The starting design was a 121-residue nanobody that lay across loops and helices of a bacterial thioredoxin-like fold domain-containing protein. All structures and changes in binding described here were computed, not measured.

Target: MVKVEVFSSPGCGKCAQAKNMLKTIVEEMGQGRITWRDVNILEEMDYAVELGVMSSPAIAIDGKLAFSSLPSPDKLRTELGKRLV

Starting nanobody: EVQLVESGGRLVRTGGSLRLSCAASGFTFSRRVMGWFRQAPGKEREVVAAIDGDGNIIWHADFVKGRFTISRDNAKNTVYLQMNSLKPEDTAVYYCAALLVDDDGYSYWYWGQGTQVTVSS

Here is the predicted structure of the unmutated complex.
Amino acid sequence: MVKVEVFSSPGCGKCAQAKNMLKTIVEEMGQGRITWRDVNILEEMDYAVELGVMSSPAIAIDGKLAFSSLPSPDKLRTELGKRLV
Amino acid sequence: EVQLVESGGRLVRTGGSLRLSCAASGFTFSRRVMGWFRQAPGKEREVVAAIDGDGNIIWHADFVKGRFTISRDNAKNTVYLQMNSLKPEDTAVYYCAALLVDDDGYSYWYWGQGTQVTVSS
């Protein structure tokens, strides 16, 4: 099970876009093999800082920071595909 | 222009108390998450506390729980850190921080220049 986390914050201008993109891609690629959640940075500040999340949106895969800014859909698909093999 | 100006850092004895203030300008203060970070010599910067725009959601790091309290006064555009029961390991530069949004819609932390707190044994 691949675990994806999108880090968001109050007032973030691109966080809704990031969540929608991730939801769409997870539905396409591997519902049942990929799980995802929205992480509010303010509620999980220690975790965000531990991973090096200093901006939002950011995306972590299996507990490690993978994208510190919003990737293209194709780049996200490629990175998730590596973990599904 | 965004400005965060910290004040109140000084030398205090172990067990003492200190209140830090941060005056903010150049953005809509009441709509932004504010926080305090610290950096001790030879260590990475770490988050101490954070507070949302209306003061309803407050976060404190475990290493300061029960001793430090973040608060804000939106009428004065000021965020505070009340520091009680100070220990030598609390010695650090303390940075006021605001979670701002850039032109591309990304949120990021903006830090002030910091104020030195030194706790003697």

Numbering is sequential along each chain, without an antibody scheme, and all mutations were in the nanobody.

CDR3 ran along the target's loops. Its Gly105 made backbone hydrogen bonds with target Gly13 and Lys14, while its Ser107 bonded to target Ser9 and, backbone to backbone, Ser56. Between them, Tyr106 rested against target Lys14, Pro57, Ser69 and Leu70, hydrogen bonding to the Leu70 backbone.

The nanobody's Val33, Val47, Ile57, Trp59, Trp109 and Trp111 covered a hydrophobic surface formed by target Pro10, Leu42, Met45, Val49 and Met54. Framework Asp62 sat near the like charge of target Asp46.

## Variant 1

Ile57Thr/Gly105Arg/Tyr106Phe was predicted to be unfavorable for binding. It removed the hydroxyl available to target Leu70 and put a more polar residue beside target Leu42. No reliable pose emerged to show which change mattered.

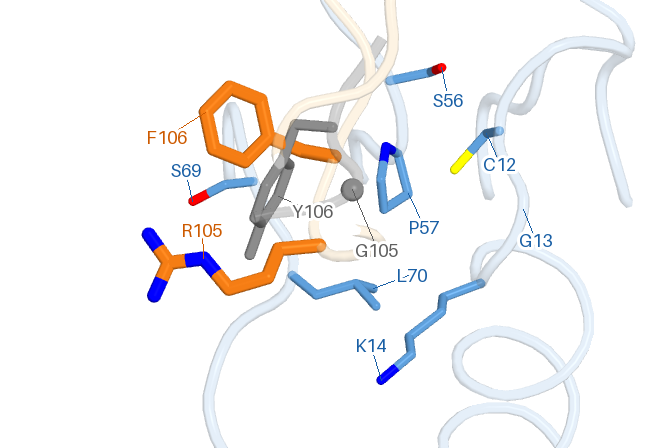
Tyr106Phe and Gly105Arg near target Gly13, Lys14 and Leu70, with old side chains gray, new ones orange and target residues blue. Dashes in these pictures mark polar contacts in a single prediction; the description keeps to bonds found in a majority of the models.

## Variant 2

Predicted affinity after Ala50Met/Gly105Tyr/Ser107Gln was greatly reduced. Three small interface residues grew, including Ala50, which had grazed target Leu42 and Met45. Crowding was plausible, although the complex could not be modelled confidently.

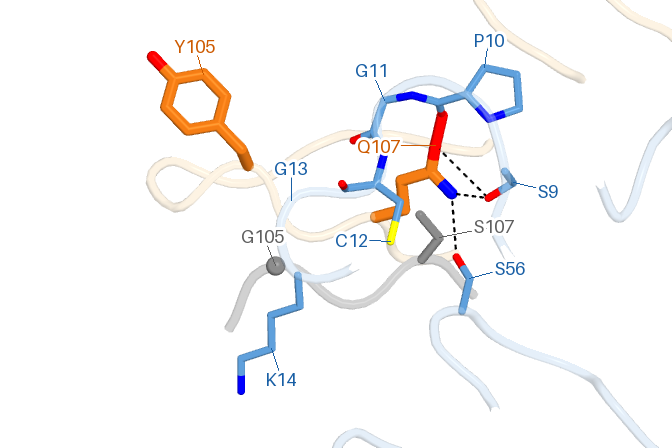
Ser107Gln and Gly105Tyr near target Ser9, Gly13, Lys14 and Ser56.

## Variant 3

Gly105Asp/Tyr106Arg/Ser107Glu within CDR3 disfavored modelled binding. The pose was uncertain, but three charges had entered a closely fitted, neutral segment, where shedding their water may have been costly.

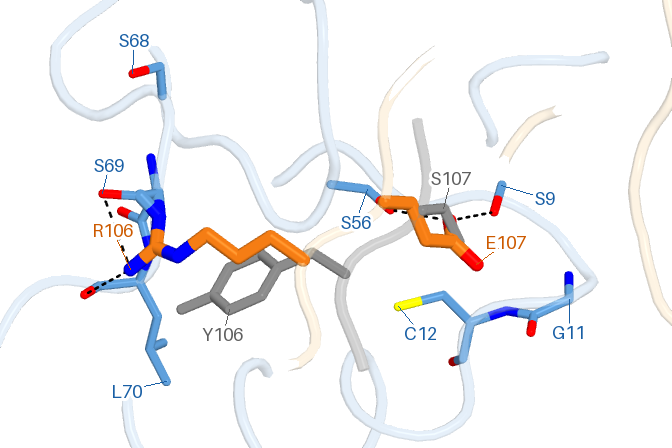
Ser107Glu and Tyr106Arg near target Ser9, Ser56 and Leu70.

## Variant 4

Ala50Tyr/Trp59Tyr/Gly105Leu was computed to be strongly unfavorable. It added bulk beside target Leu42 and shrank the ring that had covered target Met45 and Asp46. Without a dependable pose, the cause remained open.

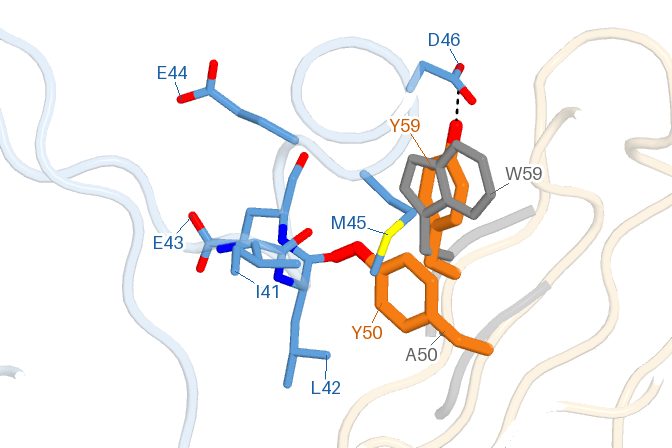
Trp59Tyr and Ala50Tyr near target Leu42, Met45 and Asp46.

## Variant 5

Expected affinity after Val33Met/Ala50Gly/Leu99Val was reduced. A long, flexible side chain replaced the compact valine against target Pro10 and Leu42, while two lightly engaged residues became smaller. The new contacts could not be established.

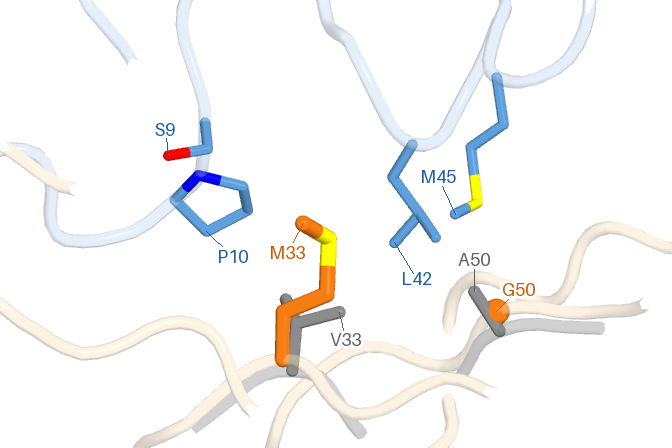
Val33Met and Ala50Gly near target Pro10, Leu42 and Met45.

## Variant 6

Ile57Leu/Tyr106Arg/Ser107Arg disfavored predicted binding. No convincing arrangement was found. Arginine at 106 may have been repelled by target Lys14, against which the tyrosine had rested, and the second arginine needed far more room than serine.

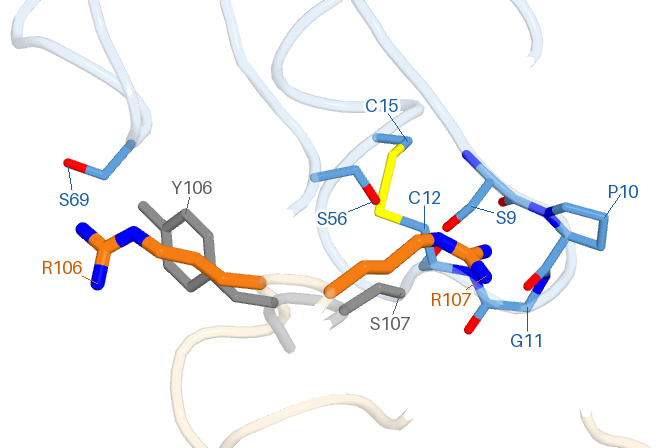
Ser107Arg and Tyr106Arg, laid onto the parent's pose, near target Ser9, Cys12 and Ser56.

## Variant 7

Ser107Ala/Tyr108Lys was predicted to be favorable. Alanine gave up the hydrogen bond to target Ser9 but kept the backbone bond to Ser56 and placed its methyl group against Cys12. Lys108 leaned on target Ser55, which the tyrosine had only brushed. Nanobody Asp104 gained a hydrogen bond to target Lys14 involving the backbone, while nanobody Val47 lost contact with target Met45.

The serine hydroxyl thus appeared dispensable, perhaps because the loop now fitted more closely, although neither mutation was tested alone. This variant became the parent sequence.

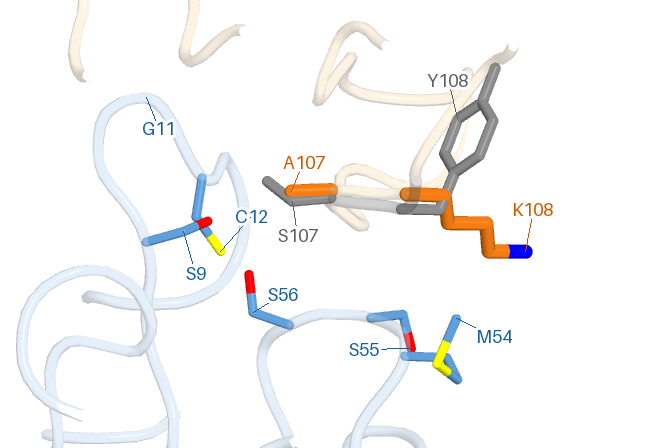
Ser107Ala and Tyr108Lys near target Cys12, Ser55 and Ser56.

## Variant 8

Computed affinity after Ala50Gly/Tyr106Phe fell sharply. Phenylalanine kept the tyrosine's packing partners but, lacking a hydroxyl, lost the bond to target Leu70. Nanobody Ala107 also left target Cys12, although target Met45 gained packing. Position 50 remained in marginal contact, but glycine may have loosened its strand, so the missing hydroxyl was only one possible cause.

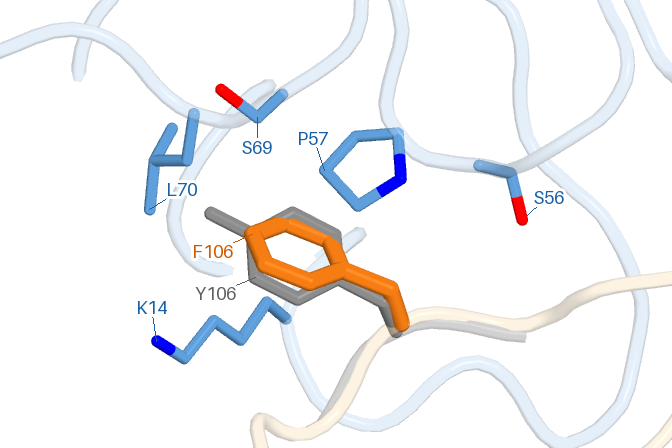
Tyr106Phe near target Lys14, Pro57, Ser69 and Leu70.

## Variant 9

Ile57Pro/Gly105Tyr/Tyr106Trp strongly disfavored modelled binding. Two large neighboring rings may have overfilled the space around target Lys14, but the pose was too uncertain to separate this from the proline's effect.

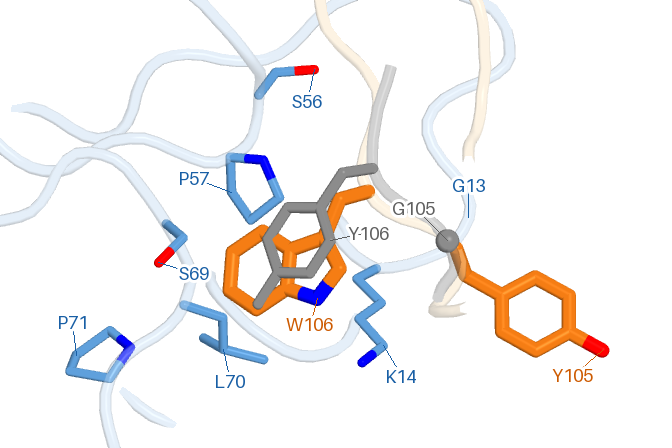
Tyr106Trp and Gly105Tyr near target Lys14, Pro57 and Leu70.

## Variant 10

Gly105Leu/Tyr106Val was predicted to be highly unfavorable. Leucine added packing on target Gly13 and Lys14 but lost the backbone bond to Gly13. Valine no longer reached target Pro57, Ser69 or Leu70, suggesting that a short hydrophobic group could not stand in for the ring.

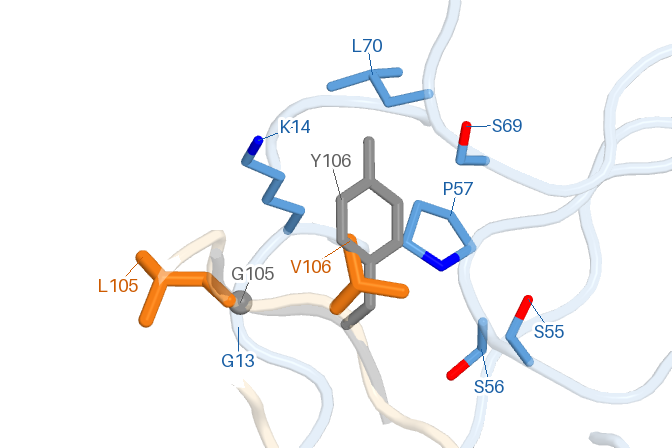
Tyr106Val and Gly105Leu near target Gly13, Lys14 and Pro57.

## Variant 11

Predicted affinity after Asp104Ser/Gly105Phe was much reduced. Phenylalanine preserved the backbone bonds to target Gly13 and Lys14 and lay against both, whereas serine lost the aspartate's hydrogen bond to Lys14. Removing a negative charge near that lysine, or straining a backbone suited to glycine, could have outweighed the added packing.

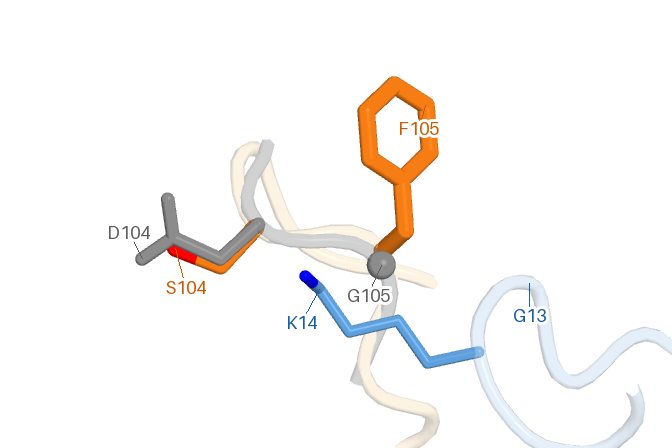
Gly105Phe and Asp104Ser near target Gly13 and Lys14.

## Variant 12

Ile57Pro/Trp59Phe/Leu99Phe within CDR2 and CDR3 favored predicted binding. Phe59 retained the tryptophan's contacts with target Met45 and Asp46 and added Val49. Phe99 settled against target Ser55, whereas leucine had merely skimmed target Ser9. Pro57 gave up the contact with target Leu42 and found no steady replacement.

Nanobody Val47 and Ala50 gained packing on target Val49 and Met45, respectively. The hydrogen bonds from Asp104 to target Lys14 and from Tyr106 to target Leu70 disappeared, as did the contact of Val33 with target Pro10. Better seating on the hydrophobic helix may have repaid these losses, though no single mutation could be credited. This variant became the parent sequence.

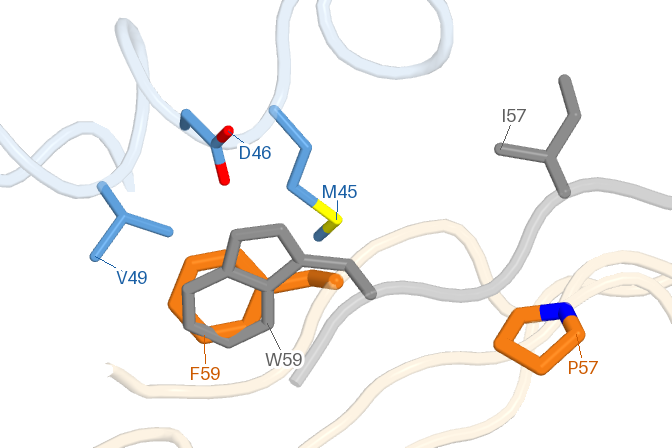
Trp59Phe and Ile57Pro near target Met45, Asp46 and Val49, with the old binder laid onto the new pose.

## Variant 13

Phe59Tyr/Tyr106Leu was computed to be very unfavorable. The more polar Tyr59 lost target Met45, and Leu106 retained only target Lys14. New contacts from nanobody Trp109 and Trp111 to target Met54 apparently could not offset thinner packing at both sites.

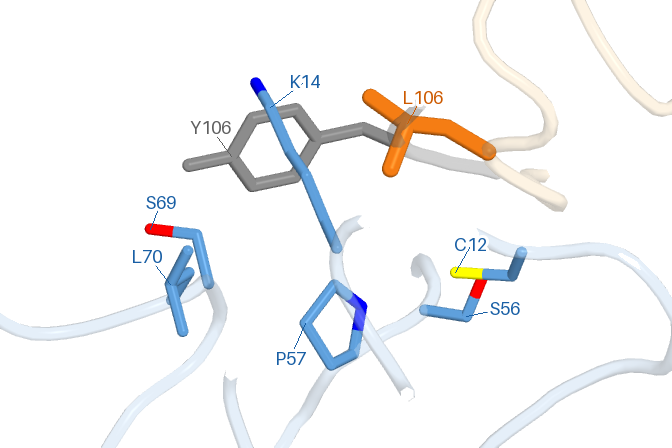
Tyr106Leu near target Lys14, Pro57, Ser69 and Leu70.

## Variant 14

Modelled affinity after Gly105Gln/Trp109Tyr dropped steeply. Glutamine kept the backbone bonds to target Gly13 and Lys14, and tyrosine stayed on target Met45 and Met54, adding a backbone bond to the latter. Nanobody Phe37 and Phe59 lost target Met54 and Val49, respectively, but nanobody Phe99 gained packing. These mixed changes did not explain so large a decline.

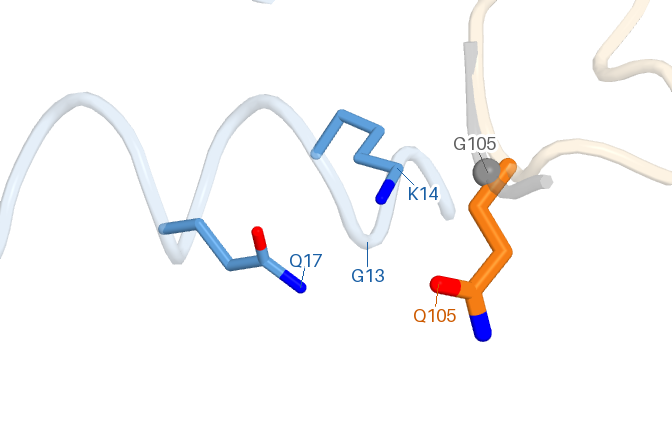
Gly105Gln near target Gly13, Lys14 and Gln17.

## Variant 15

Val33Ile/Phe99Val/Tyr106Val strongly disfavored computed binding. Valines replaced the rings that had met target Ser55 and the surface around target Pro57. Lost packing was a reasonable inference, though no trustworthy pose supported it.

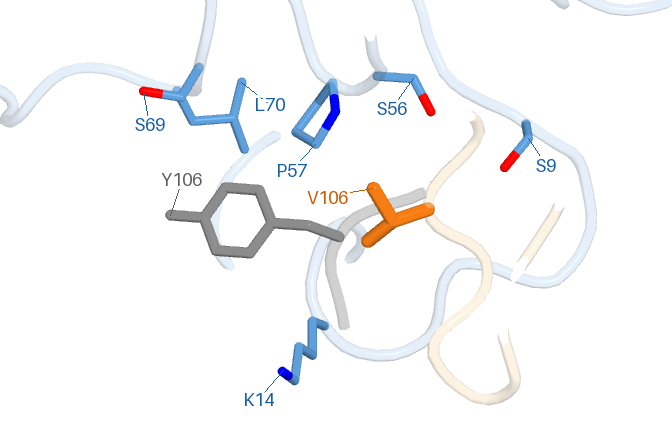
Tyr106Val near target Lys14, Pro57 and Leu70.

## Variant 16

Asp104Glu/Gly105Phe/Ala107Phe was predicted to be markedly unfavorable. The nanobody could not be placed reliably. Rings at two positions whose backbones had bonded to target Gly13, Lys14 and Ser56 may have obstructed that close approach.

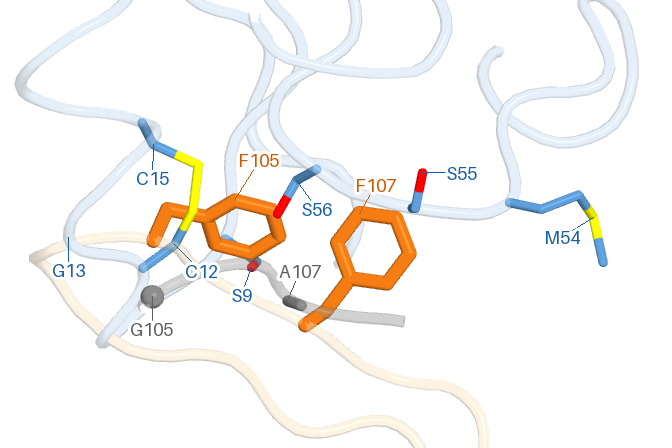
Ala107Phe and Gly105Phe, laid onto the parent's pose, near target Cys12, Gly13 and Ser56.

## Variant 17

Expected affinity after Gly105Leu/Tyr106Asp/Trp109Phe was far lower. Aspartate offered little surface to target Pro57 and Leu70, and phenylalanine offered less than tryptophan to target Met45 and Met54. The resulting geometry remained unresolved.

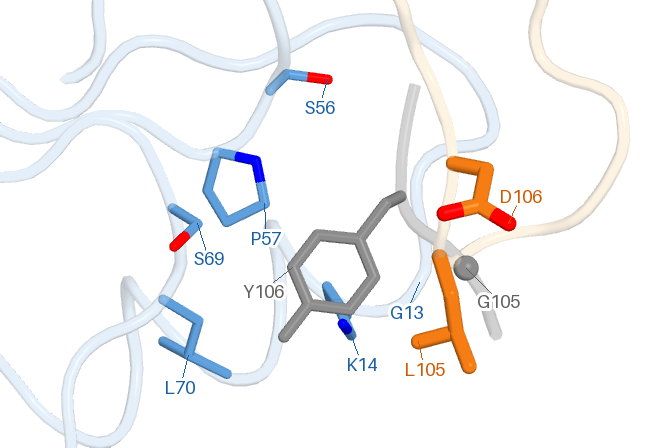
Tyr106Asp and Gly105Leu near target Lys14, Pro57 and Leu70.

## Variant 18

Tyr106Gln/Ala107Ile within CDR3 heavily disfavored predicted binding. Glutamine traded the ring's packing for a hydrogen bond to the backbone of target Ser56, while isoleucine reached target Ser9 and Ile41. The nanobody shifted, and its Val33, Val47 and Ala50 lost their former partners on the helix. The new contacts therefore seemed to reflect displacement more than a better fit.

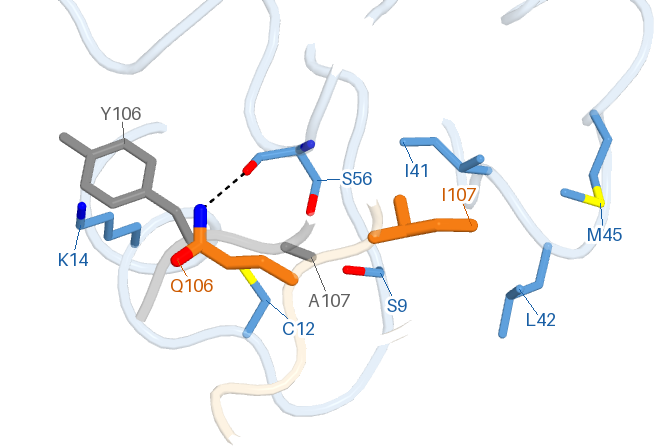
Ala107Ile and Tyr106Gln near target Ser9, Ile41 and Ser56.

## Variant 19

Val33Glu/Phe99Gly/Trp109Ile was computed to be strongly unfavorable. It put a charge beside hydrophobic target Leu42 and removed the rings covering target Met45, Met54 and Ser55. Either could have hurt, but no credible pose distinguished them.

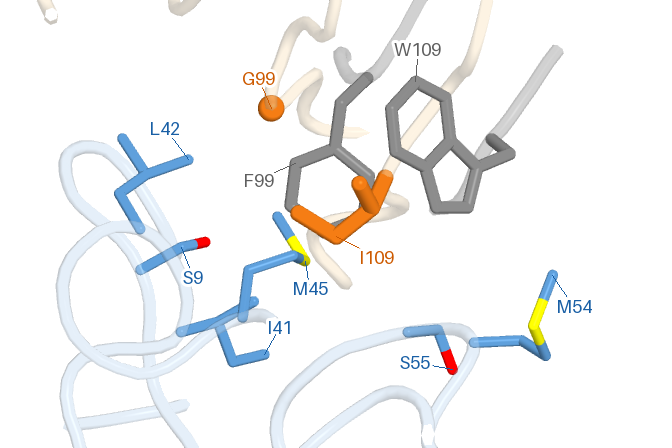
Trp109Ile and Phe99Gly near target Met45, Met54 and Ser55.

## The final design

Variant 12 was the best overall, with predicted binding far better than at the start and a moderately confident interface. It carried Ile57Pro/Trp59Phe/Leu99Phe/Ser107Ala/Tyr108Lys.

Final nanobody: EVQLVESGGRLVRTGGSLRLSCAASGFTFSRRVMGWFRQAPGKEREVVAAIDGDGNPIFHADFVKGRFTISRDNAKNTVYLQMNSLKPEDTAVYYCAAFLVDDDGYAKWYWGQGTQVTVSS

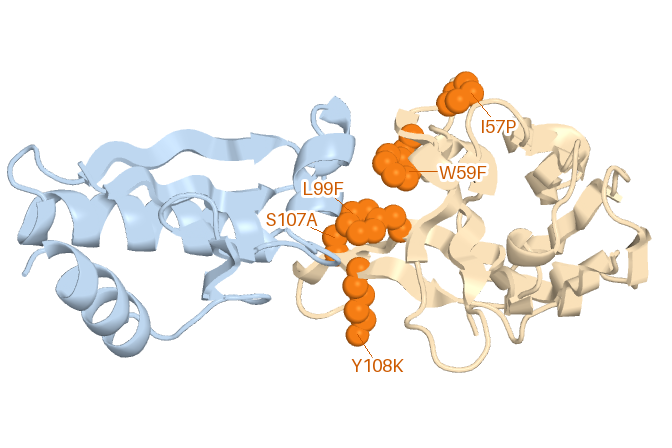
The final complex, with the target pale blue, the binder pale orange and the mutated side chains as orange spheres.

The predictions favored a CDR3 whose backbone could bond to target Gly13, Lys14 and Ser56, with small Gly105 and Ala107 flanking Tyr106, whose ring spanned target Lys14, Pro57, Ser69 and Leu70. They also favored nonpolar cover for target Leu42, Met45, Val49 and Met54, supplied by the nanobody's aliphatic Val33, Val47, Ala50 and Ile58 and aromatic Phe37, Phe59 and Trp109. Nanobody Phe99 and Lys108 had the reach to meet target Ser55.

Because mutations always came in groups, rules for single positions remained inferences. Within that limit, the predictions argued against replacing the nanobody's Gly105, Tyr106 or Trp109, placing bulk or charge at 107, shrinking 99, or altering the compact residues at 33 and 50.